# Substitutions in a nanobody against a SnoaL-like protein

The target was a SnoaL-like protein from the Rhizobium/Agrobacterium group. The nanobody's site on it consisted mostly of loops, with parts of helices and strands, and mixed hydrophobic side chains with polar groups.

Target sequence: MAYRQPQNLQVIRPVQVLPETIDDFFTALNDEDLAGVVRGFASDAVINDQMQELSGIEEIIGWAEQDIIGFHVRAAILDTRLRPSGAIVSAKITGDFNAPGLPEPLIMLFYFVLSDNLIDQLIILRSGV

Starting nanobody: EVQLLESGGGEVQPGGSLRLSCAASGFTFSRSWMSWYRQAPGKQREWVSTIGPGGDTNYAESVKGRFTISRDNAKNTLYLQMSSLRAEDTAVYYCATNKGEGFIGGLTDPDYWGQGTLVTVKP

At the start, the nanobody's CDR3 loop supplied most of the interface. Its Phe103, Ile104 and Leu107 gathered around the target's Phe97, while Asp56 in CDR2 formed a salt bridge with target Arg126 and framework Trp47 rested against target Pro100 and Gly101. Residues are numbered sequentially along each chain, rather than by an antibody scheme.

Nothing here was measured: the structures were computed, and each change in binding reflects how a prediction model rated that variant's interface. Every substitution was made in the working design, meaning the best nanobody so far, and judged against it.

1. R31K, in CDR1, gave a higher predicted affinity. Arginine had made no stable contact with the target, whereas lysine kept the positive charge and just reached target Met51. So faint a contact hardly explained the gain. Lys31 entered the working design.

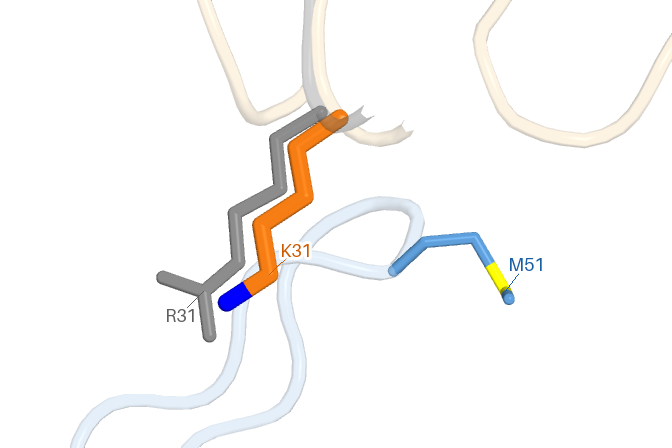
R31K beside target Met51, with the old side chain in gray, the new one in orange and the target in blue. Here and below, any dashes link polar atoms that lie close in one sampled model; the text follows the consensus of the predictions, so the two can differ.

2. F103L, in CDR3, made a poorer predicted binder and was dropped. Leucine kept the backbone hydrogen bond to target Asp49 and the contact with Met108, but no longer reached Ile68. The binder's neighbouring Ile104 also lost its contact with target Phe97. A shorter, branched side chain probably fitted this hydrophobic pocket less well.

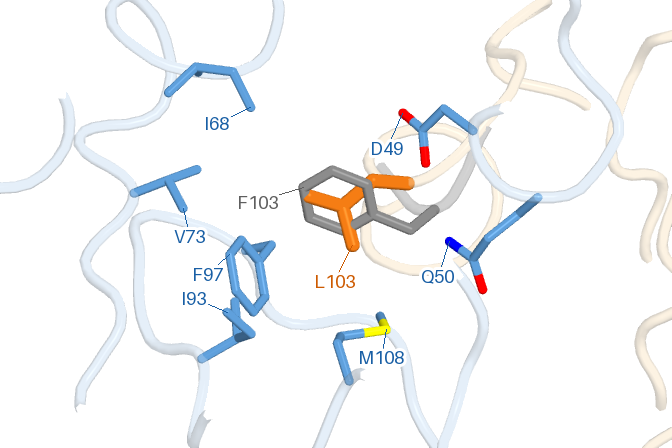
F103L among target Asp49, Ile68, Phe97 and Met108.

3. With G54D in CDR2 and L107R in CDR3, predicted affinity was far lower. Binder Gly54 had only grazed target Met51, but Leu107 had nestled against target Phe97, Leu102 and Leu106 while its backbone paired with that of Asn98 and Ala99. The new complex could not be modelled reliably. A charge in that oily patch was a likely cause, although the two substitutions were not separated.

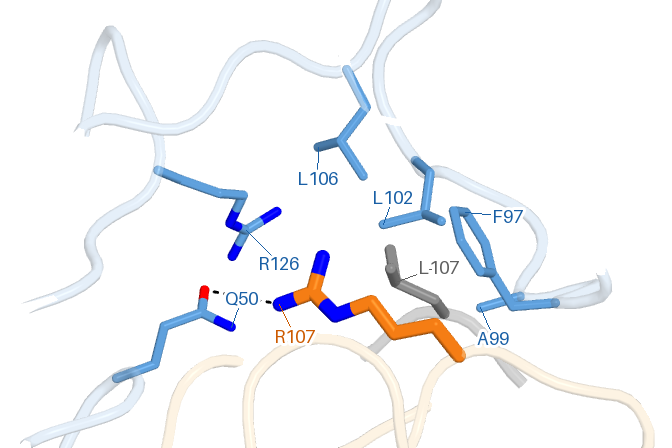
L107R with target Phe97, Ala99, Leu102 and Leu106.

4. N58Y, in CDR2, produced a far poorer predicted binder. The asparagine had formed a hydrogen bond to the backbone of target Gly101. With the larger, aromatic tyrosine, this nanobody had no dependable placement on the target, so there were no new contacts to explain the drop. The working design stayed as it was.

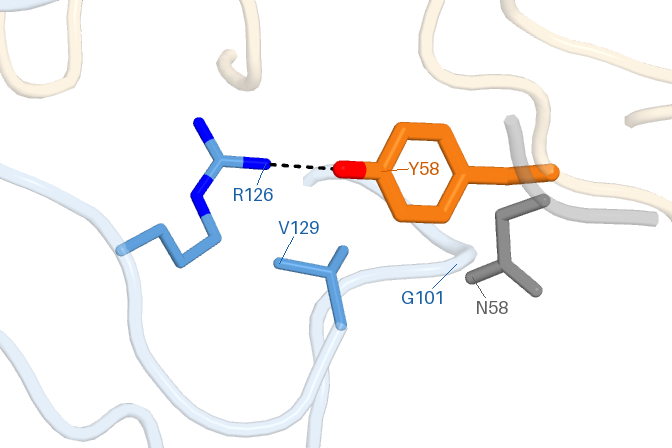
N58Y near target Gly101, Arg126 and Val129.

5. Pairing G54Y in CDR2 with F103P in CDR3 lowered predicted affinity sharply. Binder Phe103 had lain against target Ile68 and Met108, with a backbone hydrogen bond to Asp49, while Gly54 offered little contact. Proline lacks a backbone NH and restricts a loop's shape, which could have disrupted that arrangement. The modelled complex was too uncertain to confirm this, and the tyrosine may have contributed.

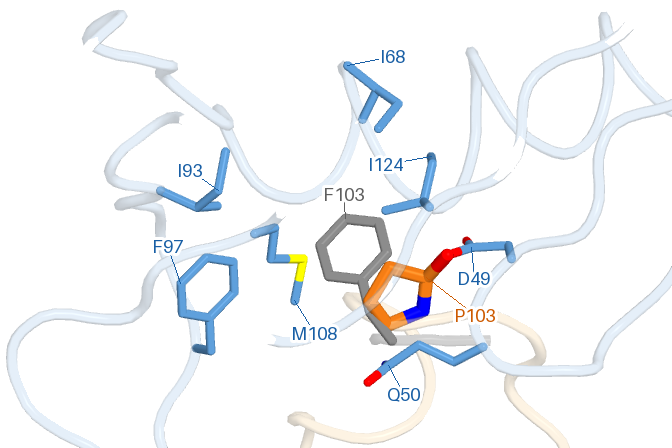
F103P with target Asp49, Ile68, Phe97 and Met108.

6. The design carrying T108E and D109Y, both in CDR3, was a much poorer predicted binder. The threonine had leaned on target Phe71, and the aspartate had met target Asn98 through packing and a backbone hydrogen bond. No trustworthy binding mode remained. A charge beside Phe71 or a bulky ring beside Asn98 could each have been responsible.

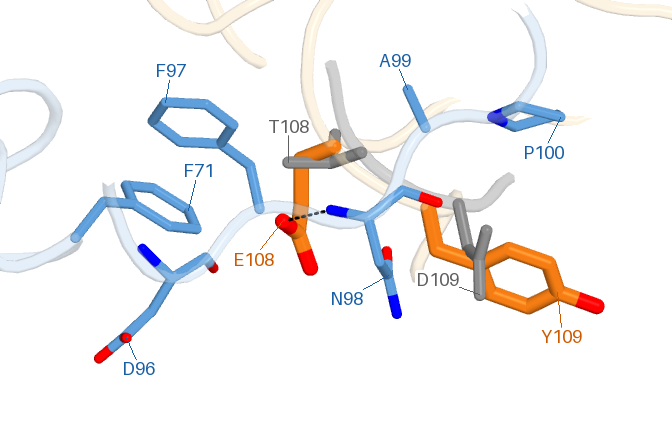
T108E and D109Y beside target Phe71, Asp96 and Asn98.

7. G54L, in CDR2, raised predicted affinity. Where glycine had only brushed target Met51, leucine settled against both Gln50 and Met51. Its nonpolar side chain presumably covered loop surface that had been left unused, and methionine is a natural partner for such a group. Leu54 was carried forward with Lys31.

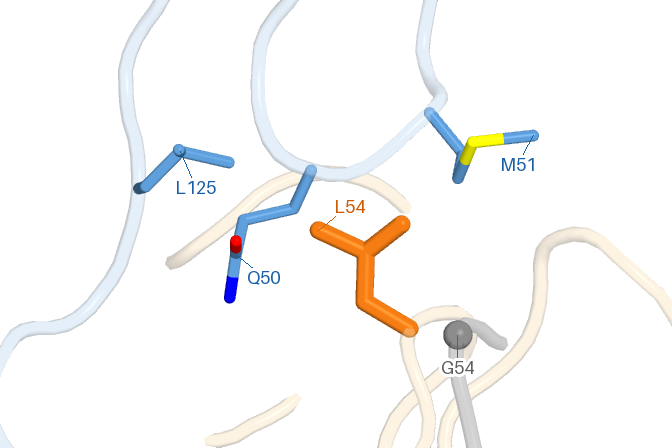
G54L with target Gln50, Met51 and Leu125.

8. Predicted affinity was far lower with G102H and I104L together in CDR3. The glycine had sat lightly against target Asp49, Gln50 and Gln52, and the isoleucine had pressed on target Asp67, Phe71 and Phe97. The variant could not be placed with confidence, and this design alone could not distinguish added bulk at 102 from altered branching at 104.

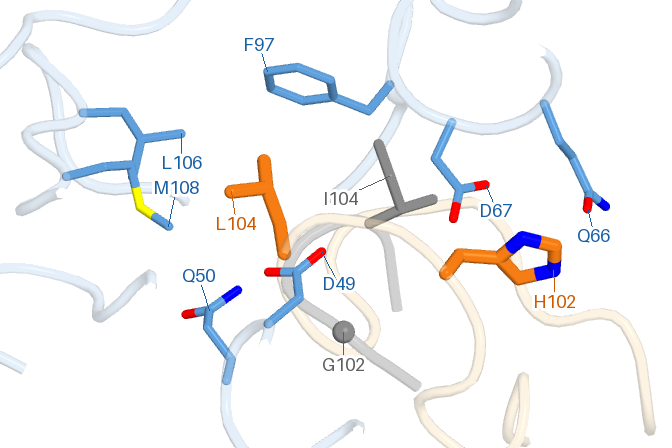
G102H and I104L among target Asp49, Gln50, Asp67 and Phe97.

9. G106I, in CDR3, gave a poorer predicted binder. Glycine had skimmed target Ala99, Leu102 and Arg126. Isoleucine made firmer contact with Leu102, and binder Asp56 regained a salt bridge to target Arg126 that the working design lacked. However, binder Leu107 lost target Leu106, and binder Asp109 lost its backbone hydrogen bond to target Asn98. The added bulk seemed to unsettle the adjoining loop, and Gly106 stayed.

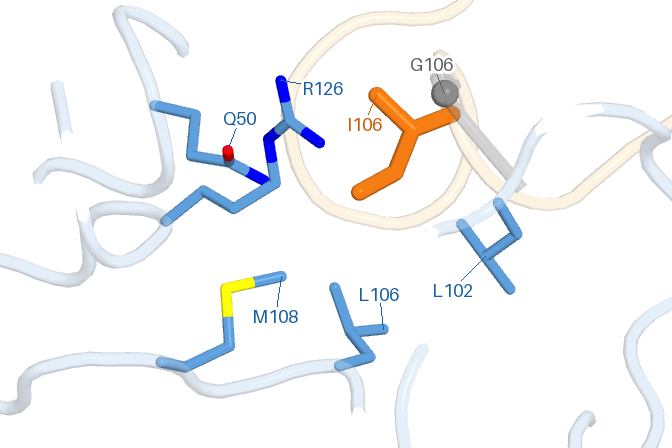
G106I near target Leu102, Leu106 and Arg126.

10. G102H on its own left predicted affinity far lower. The glycine's light contacts with target Asp49, Gln50 and Gln52 gave way to an unreliable model of the complex. This CDR3 position may have needed glycine's small size or backbone freedom. Histidine was therefore enough to account for the drop in design 8, leaving the effect of I104L unknown.

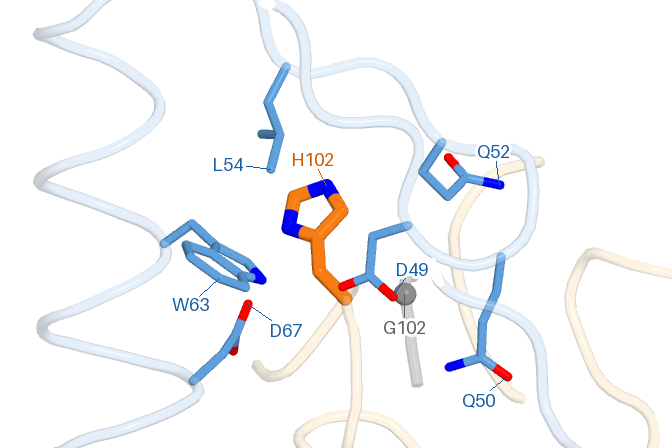
G102H with target Asp49, Gln50, Gln52 and Trp63.

11. K31D in CDR1, combined with I104T in CDR3, lowered predicted affinity. Aspartate grazed target Met51 much as lysine had. Threonine held on to target Asp67 and Phe71 but lost the isoleucine's contact with Phe97. A smaller, more polar residue plausibly suited that aromatic surface less, though the charge reversal at 31 could also have mattered. Neither substitution was kept.

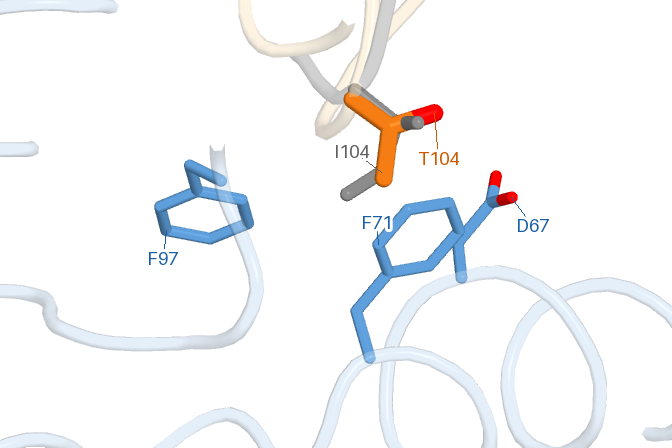
I104T beside target Asp67, Phe71 and Phe97.

12. F103G, in CDR3, yielded a far poorer predicted binder. In the working design, the phenylalanine touched target Ile68, Val73 and Met108, and its backbone bonded to Asp49. With glycine, the nanobody's position became uncertain. Removing the side chain probably both emptied the pocket and loosened the loop.

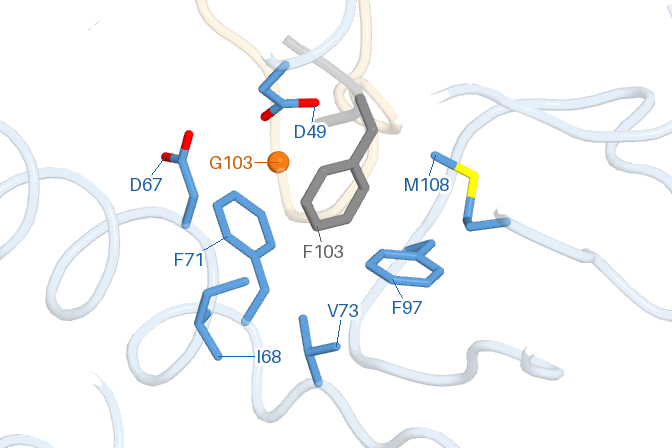
The F103G variant laid onto the earlier design's pose, with target Asp49, Ile68, Val73 and Met108.

13. N58Q in CDR2 and E101K in CDR3 together brought a much lower predicted affinity. The asparagine had bonded to the backbone of target Gly101, and the glutamate had rested against target Gln52. No reliable complex emerged. Lysine may have been a poor match for the surroundings of Gln52, but its effect could not be separated from that of the longer amide at 58.

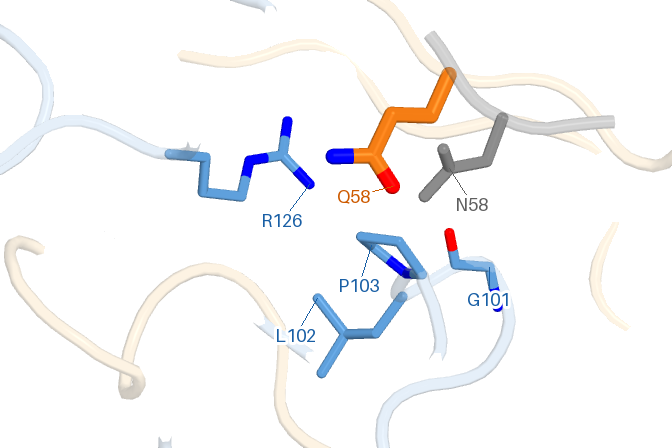
N58Q near target Gly101, Leu102, Pro103 and Arg126.

14. The design carrying F103M and T108Q, both in CDR3, was a better predicted binder. Methionine preserved the backbone hydrogen bond to target Asp49 and the contacts with Val73 and Met108, though not Ile68. Glutamine stayed against target Phe71 as threonine had and added a hydrogen bond to the backbone of Asp96. Elsewhere, binder Leu54 lost touch with target Gln50. A flexible hydrophobic chain and a longer polar one may each have helped, but neither was tested alone. Both joined the working design.

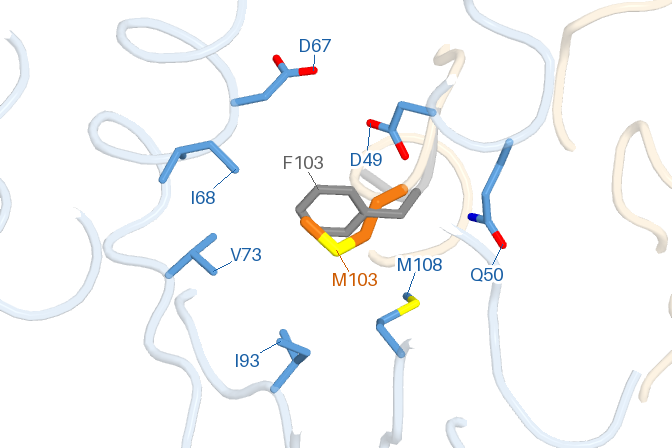
F103M among target Asp49, Ile68, Val73 and Met108.

15. After E101S, in CDR3, predicted affinity was lower. Glutamate had lain along target Gln52, which the short serine scarcely reached. The position appeared to benefit from glutamate's length, and perhaps its charge, so Glu101 remained.

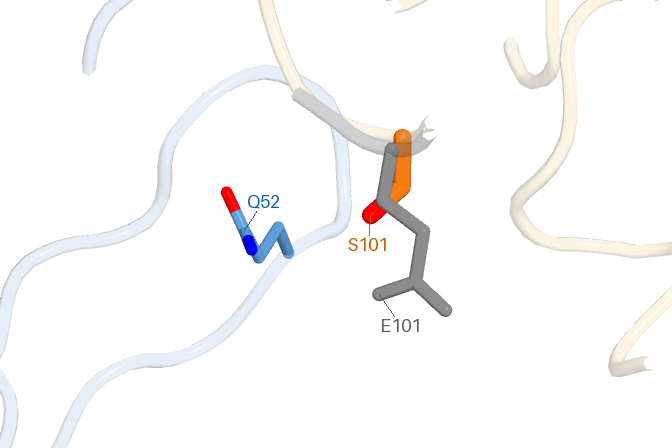
E101S beside target Gln52.

16. N58H, in CDR2, left predicted affinity about the same. Histidine gave up the hydrogen bond to the backbone of target Gly101 and made only glancing contact with Arg126. Meanwhile, binder Tyr37 met target Pro100, and binder Leu54 recovered target Gln50. These changes may have cancelled out, and the working design kept Asn58.

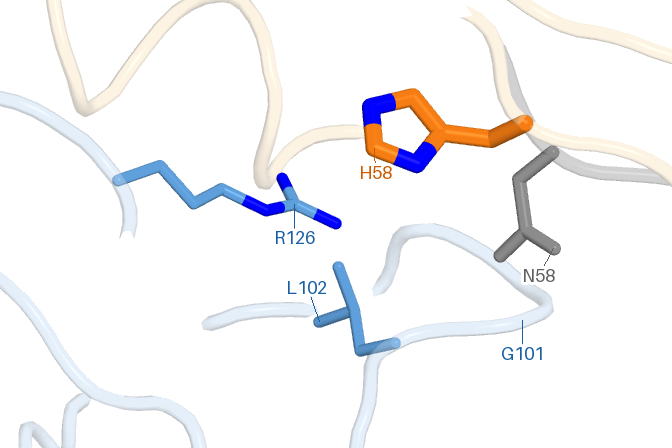
N58H with target Gly101, Leu102 and Arg126.

17. Combining N58Y in CDR2 with D109E in CDR3 made a better predicted binder. Tyrosine exchanged the bond to target Gly101 for packing and a hydrogen bond with Arg126, a common pairing of aromatic ring and arginine. Glutamate retained the aspartate's packing and backbone hydrogen bond with target Asn98, and its longer side chain also bonded to that residue. N58Y had fared badly in design 4, so the difference could have come from D109E, the substitutions adopted in between, or their combination. Tyr58 and Glu109 were both kept.

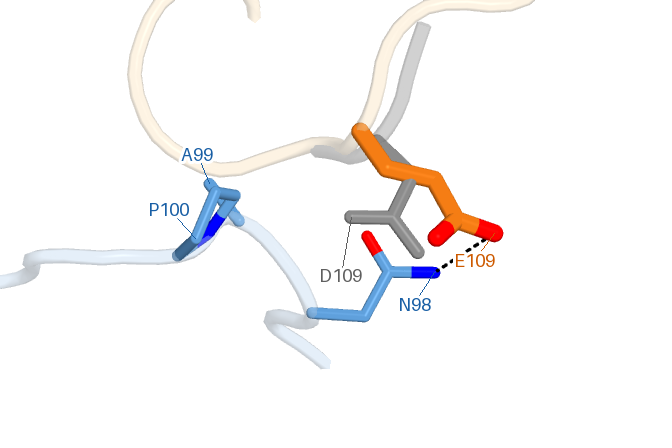
D109E beside target Asn98, Ala99 and Pro100.

18. With D56V in CDR2 and E101Y in CDR3, predicted affinity fell steeply. The aspartate had contacted target Val129 and the glutamate target Gln52, but the variant had no convincing placement. Losing negative charge or changing side-chain shape at either position might have been the cause. Neither substitution was adopted.

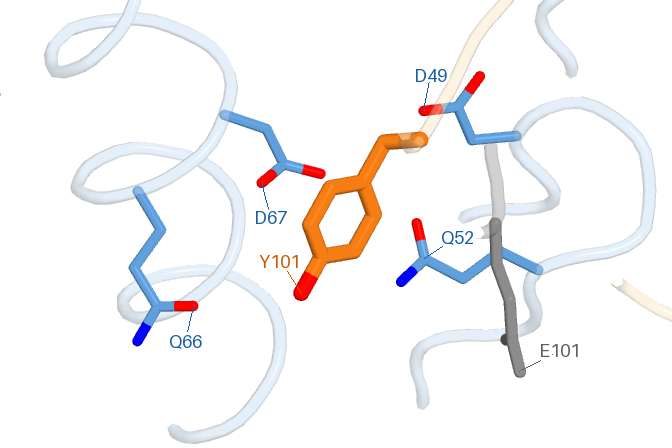
E101Y in the variant laid onto the earlier design's pose, with target Asp49, Gln52, Gln66 and Asp67.

The best nanobody overall was design 17, carrying R31K, G54L, N58Y, F103M, T108Q and D109E. It was a far better predicted binder than the start, and its interface was modelled with confidence.

Final sequence: EVQLLESGGGEVQPGGSLRLSCAASGFTFSKSWMSWYRQAPGKQREWVSTIGPLGDTYYAESVKGRFTISRDNAKNTLYLQMSSLRAEDTAVYYCATNKGEGMIGGLQEPDYWGQGTLVTVKP

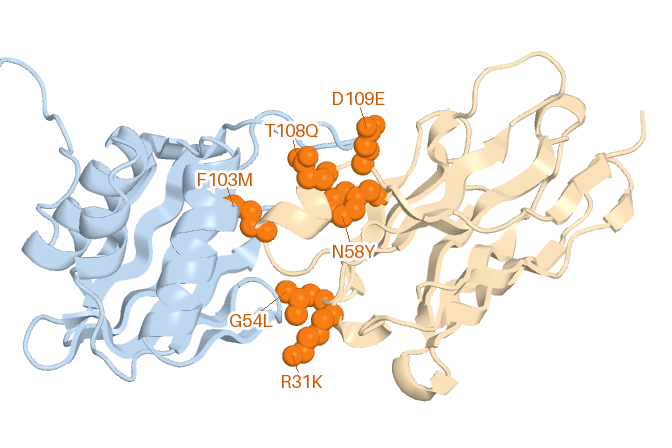
The whole final complex, with the target in pale blue, the binder in pale orange and the side chains that differ from the start as orange spheres.

Against this target, the predictions favored a hydrophobic core in the binder's CDR3. That meant methionine or phenylalanine at 103 facing target Val73 and Met108, isoleucine at 104 beside Asp67 and Phe71, and leucine at 107 against Phe97, Leu102 and Leu106. Backbone hydrogen bonds tied this loop to target Asp49, Asn98, Ala99 and Arg126, and glycine was preferred at binder positions 102 and 106.

Around that core, they favored long polar side chains: binder Glu101 at target Gln52, Gln108 at target Phe71 and Glu109 at target Asn98, the last two supported only by paired substitutions. Outside CDR3, binder Leu54 covered target Met51, Trp47 lay against target Pro100 and Gly101, and lysine outranked arginine at 31. Binder Tyr58 suited target Arg126, but only in the later sequence context.

The predictions argued against bulk at binder positions 102 and 106, and against shorter side chains at 101 and 103. With less certainty, since those substitutions came in pairs, they also disfavored a polar residue at 104 or a charged one at 107.